# Reshaping a Minibinder for a Glyoxalase-like Protein

The target is a bacterial glyoxalase-like domain-containing protein.

Target sequence: MAKVIGLGGIFFKSTDPVALATWYKTHLEIPIENWGGAAFYHRDKPVPGYHIWTPFDHNTTYFAPTDKSFMVNFIVDNLAQALLQVTQGGGKQIGDIEDSEFGRFGWFIDPDGNKVELWQPSTTPPAN

Starting minibinder, 64 residues: SIKARLRARFKDYSELLARLALYRSAFGDDPSPLNEVRSGNSEEAFEALLSFAERAILARRARQ

Co-folded model of the target and the binder:
């Protein structure tokens, strides 16, 4: 009996993958390598836990306003600053920063129309 | 109450589950206790998850 033993990567379509990767490198410091993507190494883990894979109910509105069937969650060290960088780079913030026991959450639409969730965990000191 | 706040914020099981799983990951908490909560579109599943989330938040506060 074969089994899945881990999450290996996320691959998605883009109308201009080079431009999109450059945008993320420039505005969110995603570590884009010369091969055109980024690796987030297990040894550099920003939280002690794990990555989450879970389907949402088909009727969810959590990914609105996009029609995409997915939403990536990125961990950031400073949510307010990250959202400022996104908007200065031409991305579109969706809604306000949400602050709770779960940490700080924010959302934006990237230049390729993907909704992205940004999360500053509660174990990371809040920024001014 | 915590449970009332969570019910007001999250529309369904999927939204709360994703948020709660991230929260537990931030502390390195084992995800296996979530297996006590059955998934689904039912109000019973959502109610059980709300109760679980409340207990998890309170337990974390007690350690701090």
């Amino acid at each position: 009996m074969a089994k899945v033993i881990g999450l290996g990567g996320i691959f998605f379509k883009s109308t201009d993958p080079v431009a999109l990767a450059t945008w993320y490198k420039t505005h969110l410091e995603i570590p884009i390598e010369n091969w055109g993507g980024a690796a987030f190494y297990h040894r550099d883990k920003p939280v002690p836990g794990y990555h989450i894979w879970t389907p949402f109910d088909h009727n969810t509105t959590y990914f609105a306003p996009t029609d995409k069937s997915f939403m990536v969650n990125f961990i950031v060290d400073n949510l307010a600053q990250a959202l400022l960088q996104v908007t200065q780079g031409g991305g579109k913030q969706i809604g306000d920063i949400e602050d709770s026991e779960f940490g700080r959450f924010g959302w934006f639409i990237d230049p390729d129309g993907n909704k992205v969730e940004l999360w500053q965990p509660s174990t990371t000191p809040p920024a001014n | 109450s915590i449970k009332a706040r969570l019910r007001a914020r999250f529309k369904d099981y999927s939204e709360l589950l994703a948020r709660l799983a991230l929260y537990r990951s931030a502390f390195g908490d084992d995800p296996s206790p979530l297996n006590e909560v059955r998934s689904g579109n039912s109000e019973e599943a959502f109610e059980a998850l709300l109760s679980f989330a409340e207990r998890a938040i309170l337990a974390r506060r007690a350690r701090q």

The site is built largely from loops and is rich in aromatic rings. Binder helix 2 lies across target Y50, I52, F56, Y62, F102, F105 and W119, while helices 1 and 4 meet the target loop carrying E98, E101 and F102.

All structures and changes in binding described here come from computation, not experiment. Each design is compared with the parent sequence, the best found up to that point.

## L22->Y/Y23->M/S25->T/P31->W

Binder L22 rests on target F105 and W119, Y23 on target E101 and F102, and both S25 and P31 on target Y50. Replacing all four is expected to hurt. Y22 gains hydrogen bonds to target N73 and E117, but T25 loses the backbone bond to target G49, and W31 finds no steady partner. The losses around target Y50 may outweigh the new bonds.

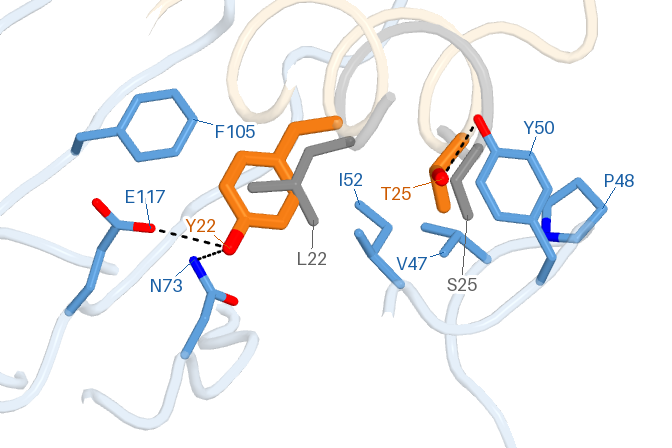
L22->Y and S25->T, with old side chains gray, new ones orange, and target residues including Y50, N73 and E117 blue. Only one of the repeated predictions is pictured each time, with dashes for its possible hydrogen bonds; only those that persist from model to model count as bonds in the text.

## S14->E/L17->F/R19->A

In helix 2, S14 contacts target F56 and D57, and L17 grazes target T54. R19 bonds to target Y62 and E98 and lies against target F102 and F105. This design is expected to hurt greatly, and no reliable complex emerges. Stripping away the well-connected arginine is a plausible cause, though it is not isolated.

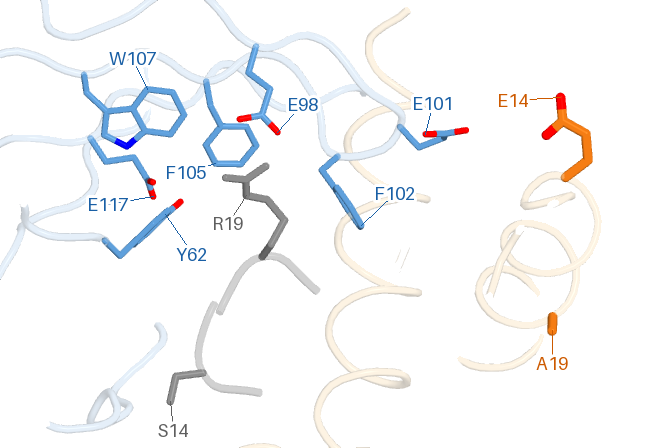
R19->A and S14->E, laid onto the parent's pose near target Y62, E98 and F102.

## R9->P/F27->H

R9 in helix 1 forms a salt bridge with target E98, and F27 in helix 2 touches target T123. The pair is expected to hurt badly, leaving the binder's placement uncertain. Proline has neither a charge nor a backbone amide hydrogen, so it may distort the helix as well as remove the bridge.

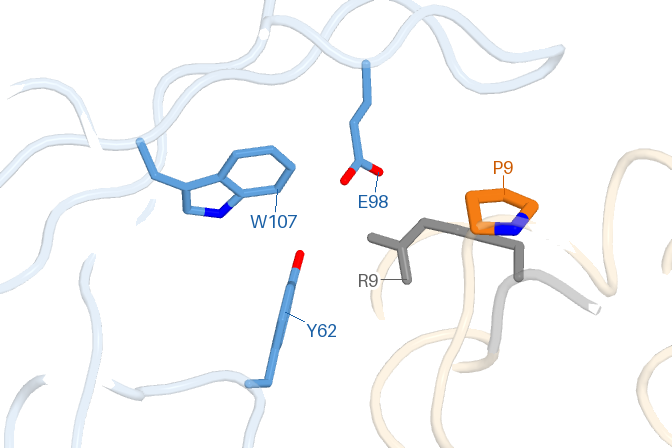
R9->P beside target Y62, E98 and W107.

## R5->K/F10->I

R5 in helix 1 pairs with target E101, while the loop residue F10 leans on target F102. These replacements are expected to hurt severely. No trustworthy pose is available to explain why. Charge and hydrophobic character both survive, which suggests that reach or shape matters.

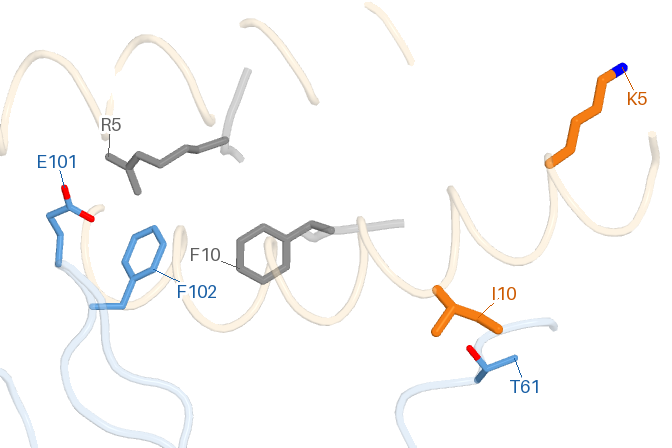
F10->I and R5->K, superimposed on the parent's pose beside target T61, E101 and F102.

## R5->S/N41->D

Binder R5 bridges to target E101, and N41, in a binder loop, hydrogen-bonds to target D57. Changing both is expected to hurt greatly, with no convincing bound arrangement. The cause may be electrostatic, since serine gives up a salt bridge and aspartate would face another carboxylate.

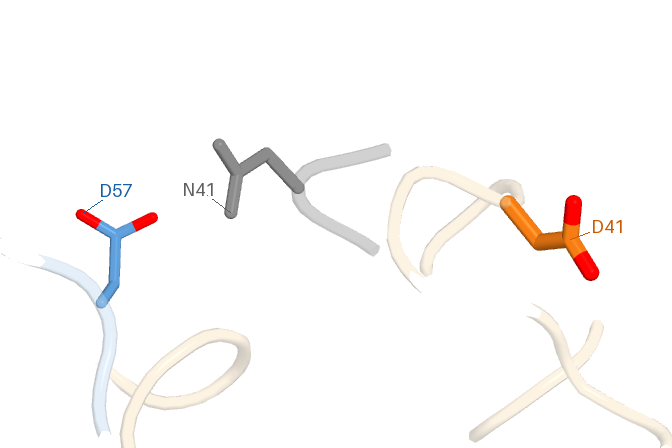
N41->D, laid onto the parent's pose next to target D57.

## L17->F/R19->K/P31->E/R61->Q

Binder L17 brushes target T54, P31 sits on target Y50, and R19 and R61 pair with target E98 and E101, respectively. The combination is expected to hurt. K19 still meets target Y62, F102 and F105, but both salt bridges disappear, and neither F17 nor E31 holds a contact. Weaker pairing with the acidic loop may contribute, along with the lost packing on target Y50.

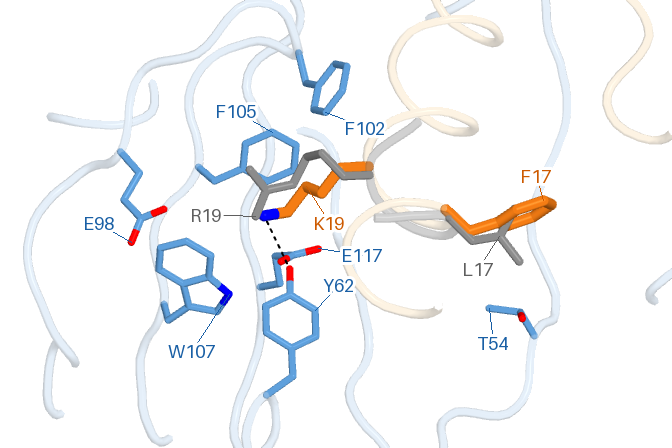
R19->K and L17->F near target T54, Y62, E98 and F102.

## S14->Q/R24->M/S25->A

Along helix 2, S14 bonds to the backbone of target D57, R24 skims target Y50, and S25 bonds to target G49 and Y50. The design is expected to hurt. Q14 adds a bond to the backbone of target P55, but A25 lacks the hydroxyl that held the backbone of target Y50 and also loses target G49. That loosened grip is a likely cost.

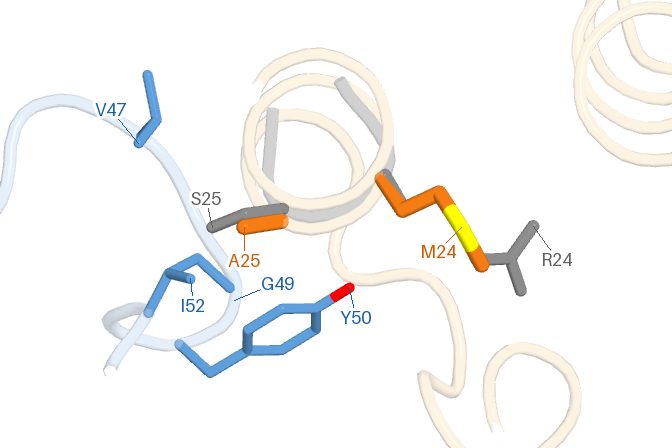
S25->A and R24->M beside target G49, Y50 and I52.

## L17->R/R24->F

L17 and R24, both in helix 2, make only glancing contact with target T54 and Y50, respectively. Their replacement is expected to help, and this design becomes the parent sequence. R17 hydrogen-bonds to target T54 and the backbone of target P55, while F24 stays peripheral. Binder L16 and L20 also settle against target F102. Arginine's long, hydrogen-donating side chain probably suits this polar edge, although the two effects are not separated.

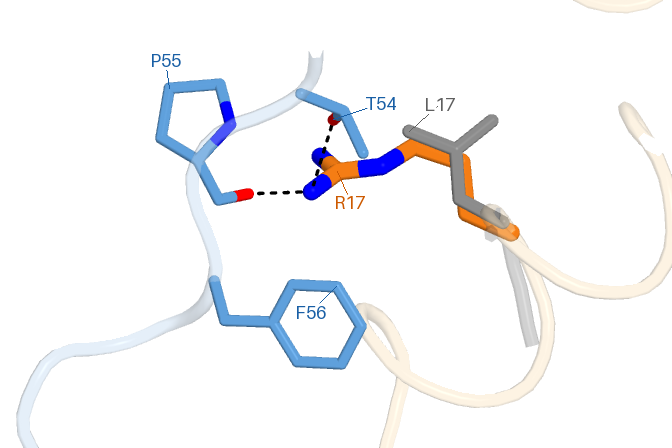
L17->R with target T54, P55 and F56.

## R9->K/S14->D/A21->L/Q64->R

Binder R9 engages target E98 and D99, S14 meets target F56 and D57, and A21 touches target Y50 and I52. Terminal Q64 hardly reaches the target's tail. Together the replacements are expected to help, and all four are carried forward. K9 keeps the salt bridge and touches target S100, R64 reaches target N128, and D14 and L21 retain their predecessors' partners. Leucine may cover target I52 more fully, but the contacts single out no cause.

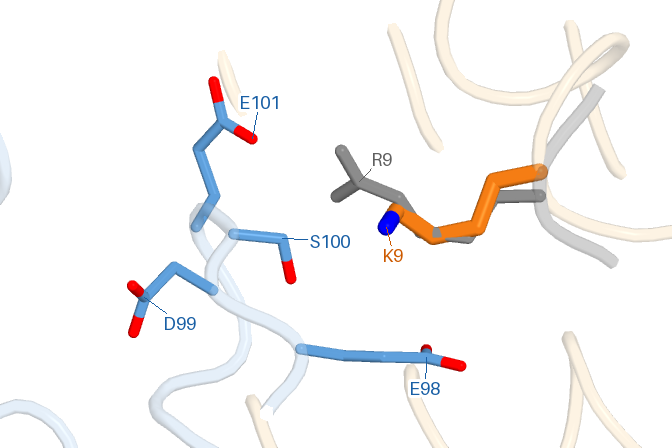
R9->K beside target E98, D99, S100 and E101.

## K9->R/D14->Q/R19->Q

Binder K9 and R19 both pair with target E98, while D14 lies against target F56. This design is expected to make little difference, so the parent sequence stays. Q14 keeps the same partners. Q19 loses the salt bridge but retains target Y62, F102 and F105. The charge at position 19 seems dispensable here, perhaps because R9 still pairs with target E98.

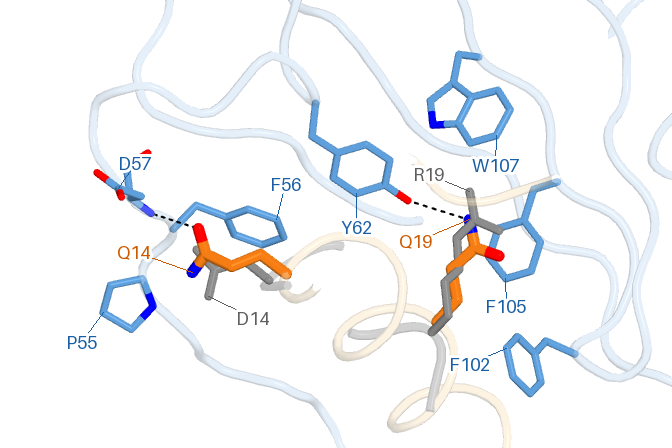
R19->Q and D14->Q near target F56, D57, Y62 and F102.

## D14->P/F24->L/I57->V

Binder D14 bonds to the backbone of target D57, F24 grazes target Y50, and I57 in helix 4 touches target E101 and F102. The set is expected to hurt. Proline loses the hydrogen bond, and the shorter valine no longer reaches target F102. Either could be responsible, while L24 remains marginal.

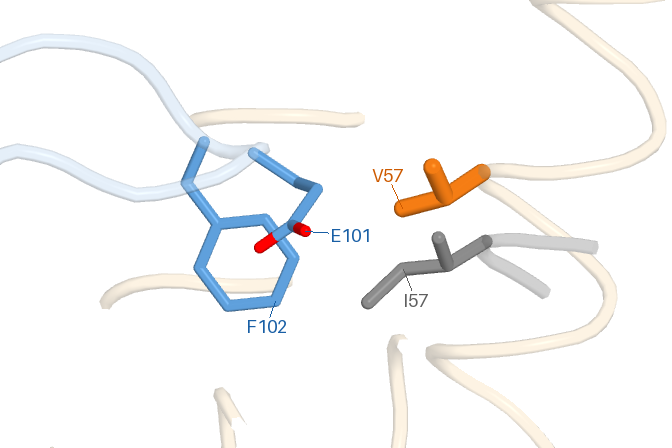
I57->V against target E101 and F102.

## F10->L/A18->Y/F27->H

Binder F10 rests on target F102, the small A18 on target F56, and F27 now on target P125. These replacements are expected to help, and all three enter the parent sequence. Y18 fits among target I52, F56, Y62 and E117 and hydrogen-bonds to target N73 and E117. L10 and H27 make only faint contact, while binder K11 bonds to target T61. The tyrosine is the likeliest contributor, though not isolated: its ring appears to fill a hydrophobic pocket whose polar residues suit its hydroxyl.

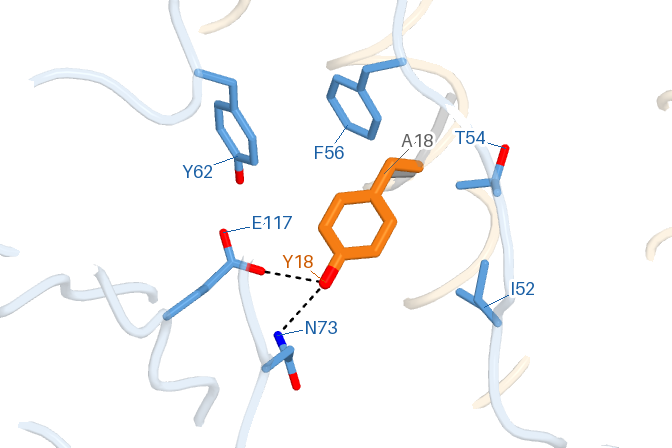
A18->Y among target I52, F56, Y62, N73 and E117.

## R17->E/R19->F/A26->E

In helix 2, R17 bonds to target T54 and P55, R19 bonds to target Y62 and E98, and A26 abuts target W119. The design is expected to hurt greatly and cannot be placed with confidence. The new side chains cannot donate the arginines' hydrogen bonds, and E26 probably forces a charge against an aromatic surface.

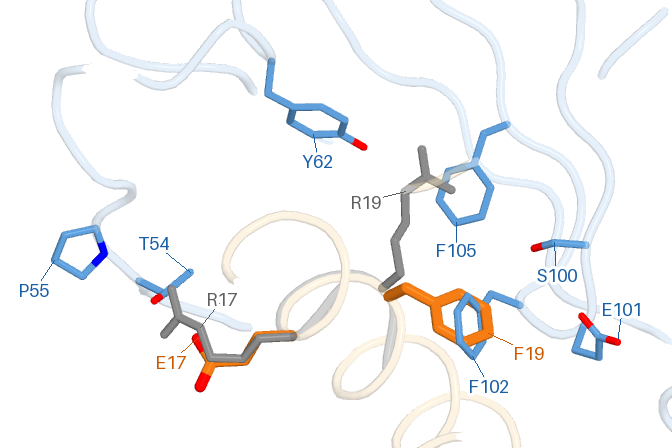
R19->F and R17->E, laid onto the parent's pose near target T54, P55, Y62 and F102.

## I2->D/L20->R/Y23->K/I57->R

Binder I2 has no steady partner, whereas L20, Y23 and I57 surround target F102. Charging all four positions is expected to hurt severely, and no dependable pose results. Clustered positive charges probably spoil the nonpolar cradle for that ring and may destabilize the binder itself.

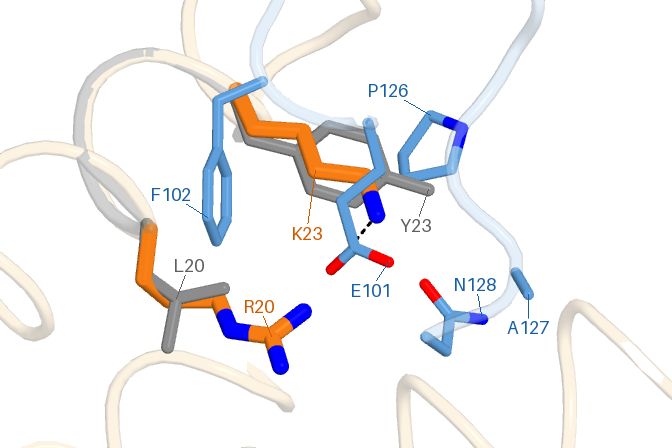
Y23->K and L20->R near target E101, F102 and P126.

## K11->A/E15->I/R19->K/L21->R

Binder K11 bonds to target T61, E15 touches target Y62, R19 spans target Y62, E98, F102, F105 and W107, and L21 covers target I52. This combination is expected to hurt. I15 and R21 keep their partners and K19 keeps the salt bridge, but A11 releases target T61, K19 misses target W107, and I57 leaves target F102. Several small losses may add up.

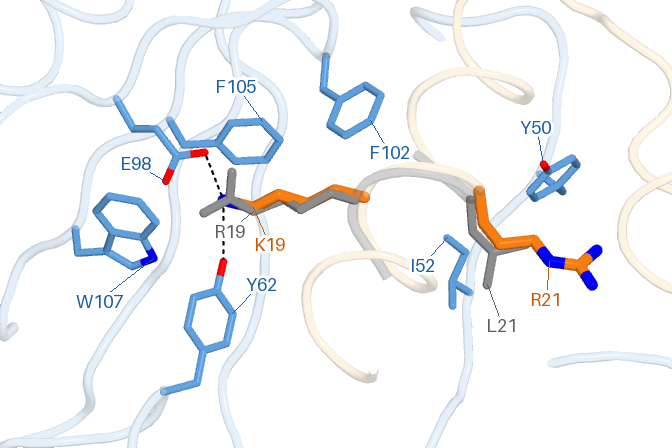
R19->K and L21->R with target I52, Y62, E98 and W107.

## L16->N/L21->V/L22->Y/S25->I

In helix 2, L16 touches target F102, L21 and L22 share target I52, and L22 also meets target F105 and W119. S25 bonds to target G49 and Y50. Replacing them is expected to hurt badly, with no credible complex. Disrupted hydrophobic packing and the missing serine hydroxyl are both plausible causes.

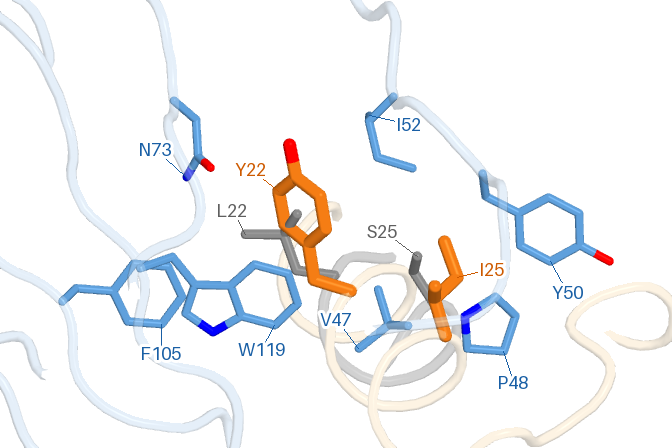
L22->Y and S25->I near target Y50, I52, F105 and W119.

## E15->P/R17->A/D29->N

Binder E15 lies on target Y62, R17 bonds to target T54 and P55, and the loop residue D29 brushes target Y50. The design is expected to hurt greatly. P15 touches target F56 and Y62, but A17 loses both bonds, K11 releases target T61, and Y18 loses its packing against target E117. Proline may distort helix 2, compounding the loss of the arginine.

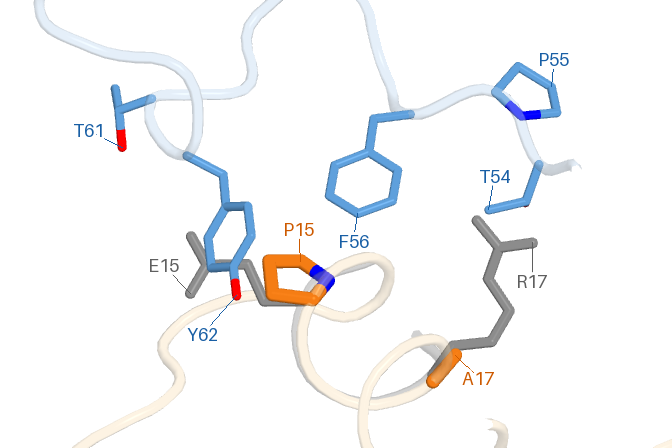
E15->P and R17->A beside target T54, P55, F56 and Y62.

## R19->K/L20->Y

Binder R19 pairs with target E98 amid several aromatic rings, and L20 rests on target F102. The two replacements are expected to hurt severely. Y20 keeps that contact, but K19 loses target E98 and W107, K11 loses target T61, and I57 leaves target F102. Binder E15 also comes close to the like-charged target E98. Since glutamine is tolerated at position 19 in another combination, crowding by tyrosine may matter more than the lost bridge.

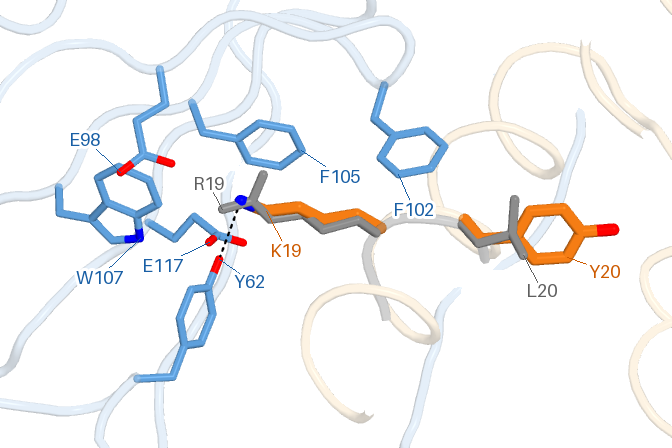
R19->K and L20->Y near target Y62, E98, F102 and W107.

## The resulting sequence

The best design is the one made with F10->L/A18->Y/F27->H, which also inherits L17->R/R24->F and R9->K/S14->D/A21->L/Q64->R. It is predicted to bind far better than the starting design, with a confidently modelled interface.

Final sequence: SIKARLRAKLKDYDELRYRLLLYFSAHGDDPSPLNEVRSGNSEEAFEALLSFAERAILARRARR

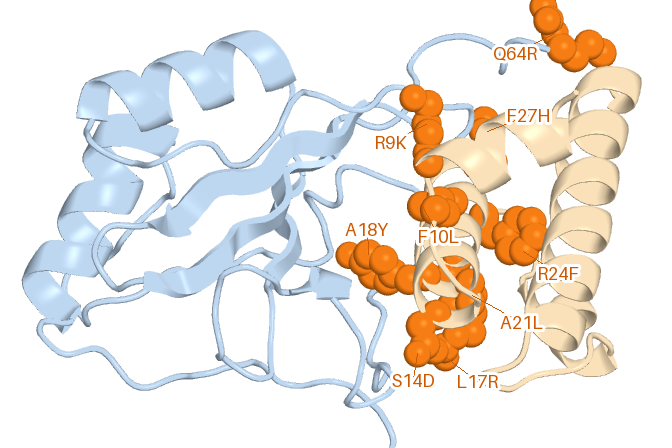
The final complex, with the target pale blue, the binder pale orange, and side chains that differ from the start as orange spheres.

## What this target asks of a binder

The predictions favor a helix 2 that combines hydrophobic packing with well-placed hydrogen bonds. Tyrosine at binder position 18 reaches target N73 and E117, leucines at 21 and 22 cover target I52, and a small A26 fits against target W119. Binder L6, L16, L20, Y23 and I57 enclose target F102.

At the edges, they favor arginine at 17 for target T54 and P55, serine at 25 for target G49 and Y50, and a hydrogen-bonding residue at 14. Position 19 suits arginine, or glutamine alongside R9, while every design with lysine there fares worse. Binder R5 and R61 complement target E101.

The predictions disfavor proline in helices 1 and 2, new charges in the cradle around target F102, and acidic side chains facing target D57. Because every replacement comes with others, these preferences remain inferences from combinations.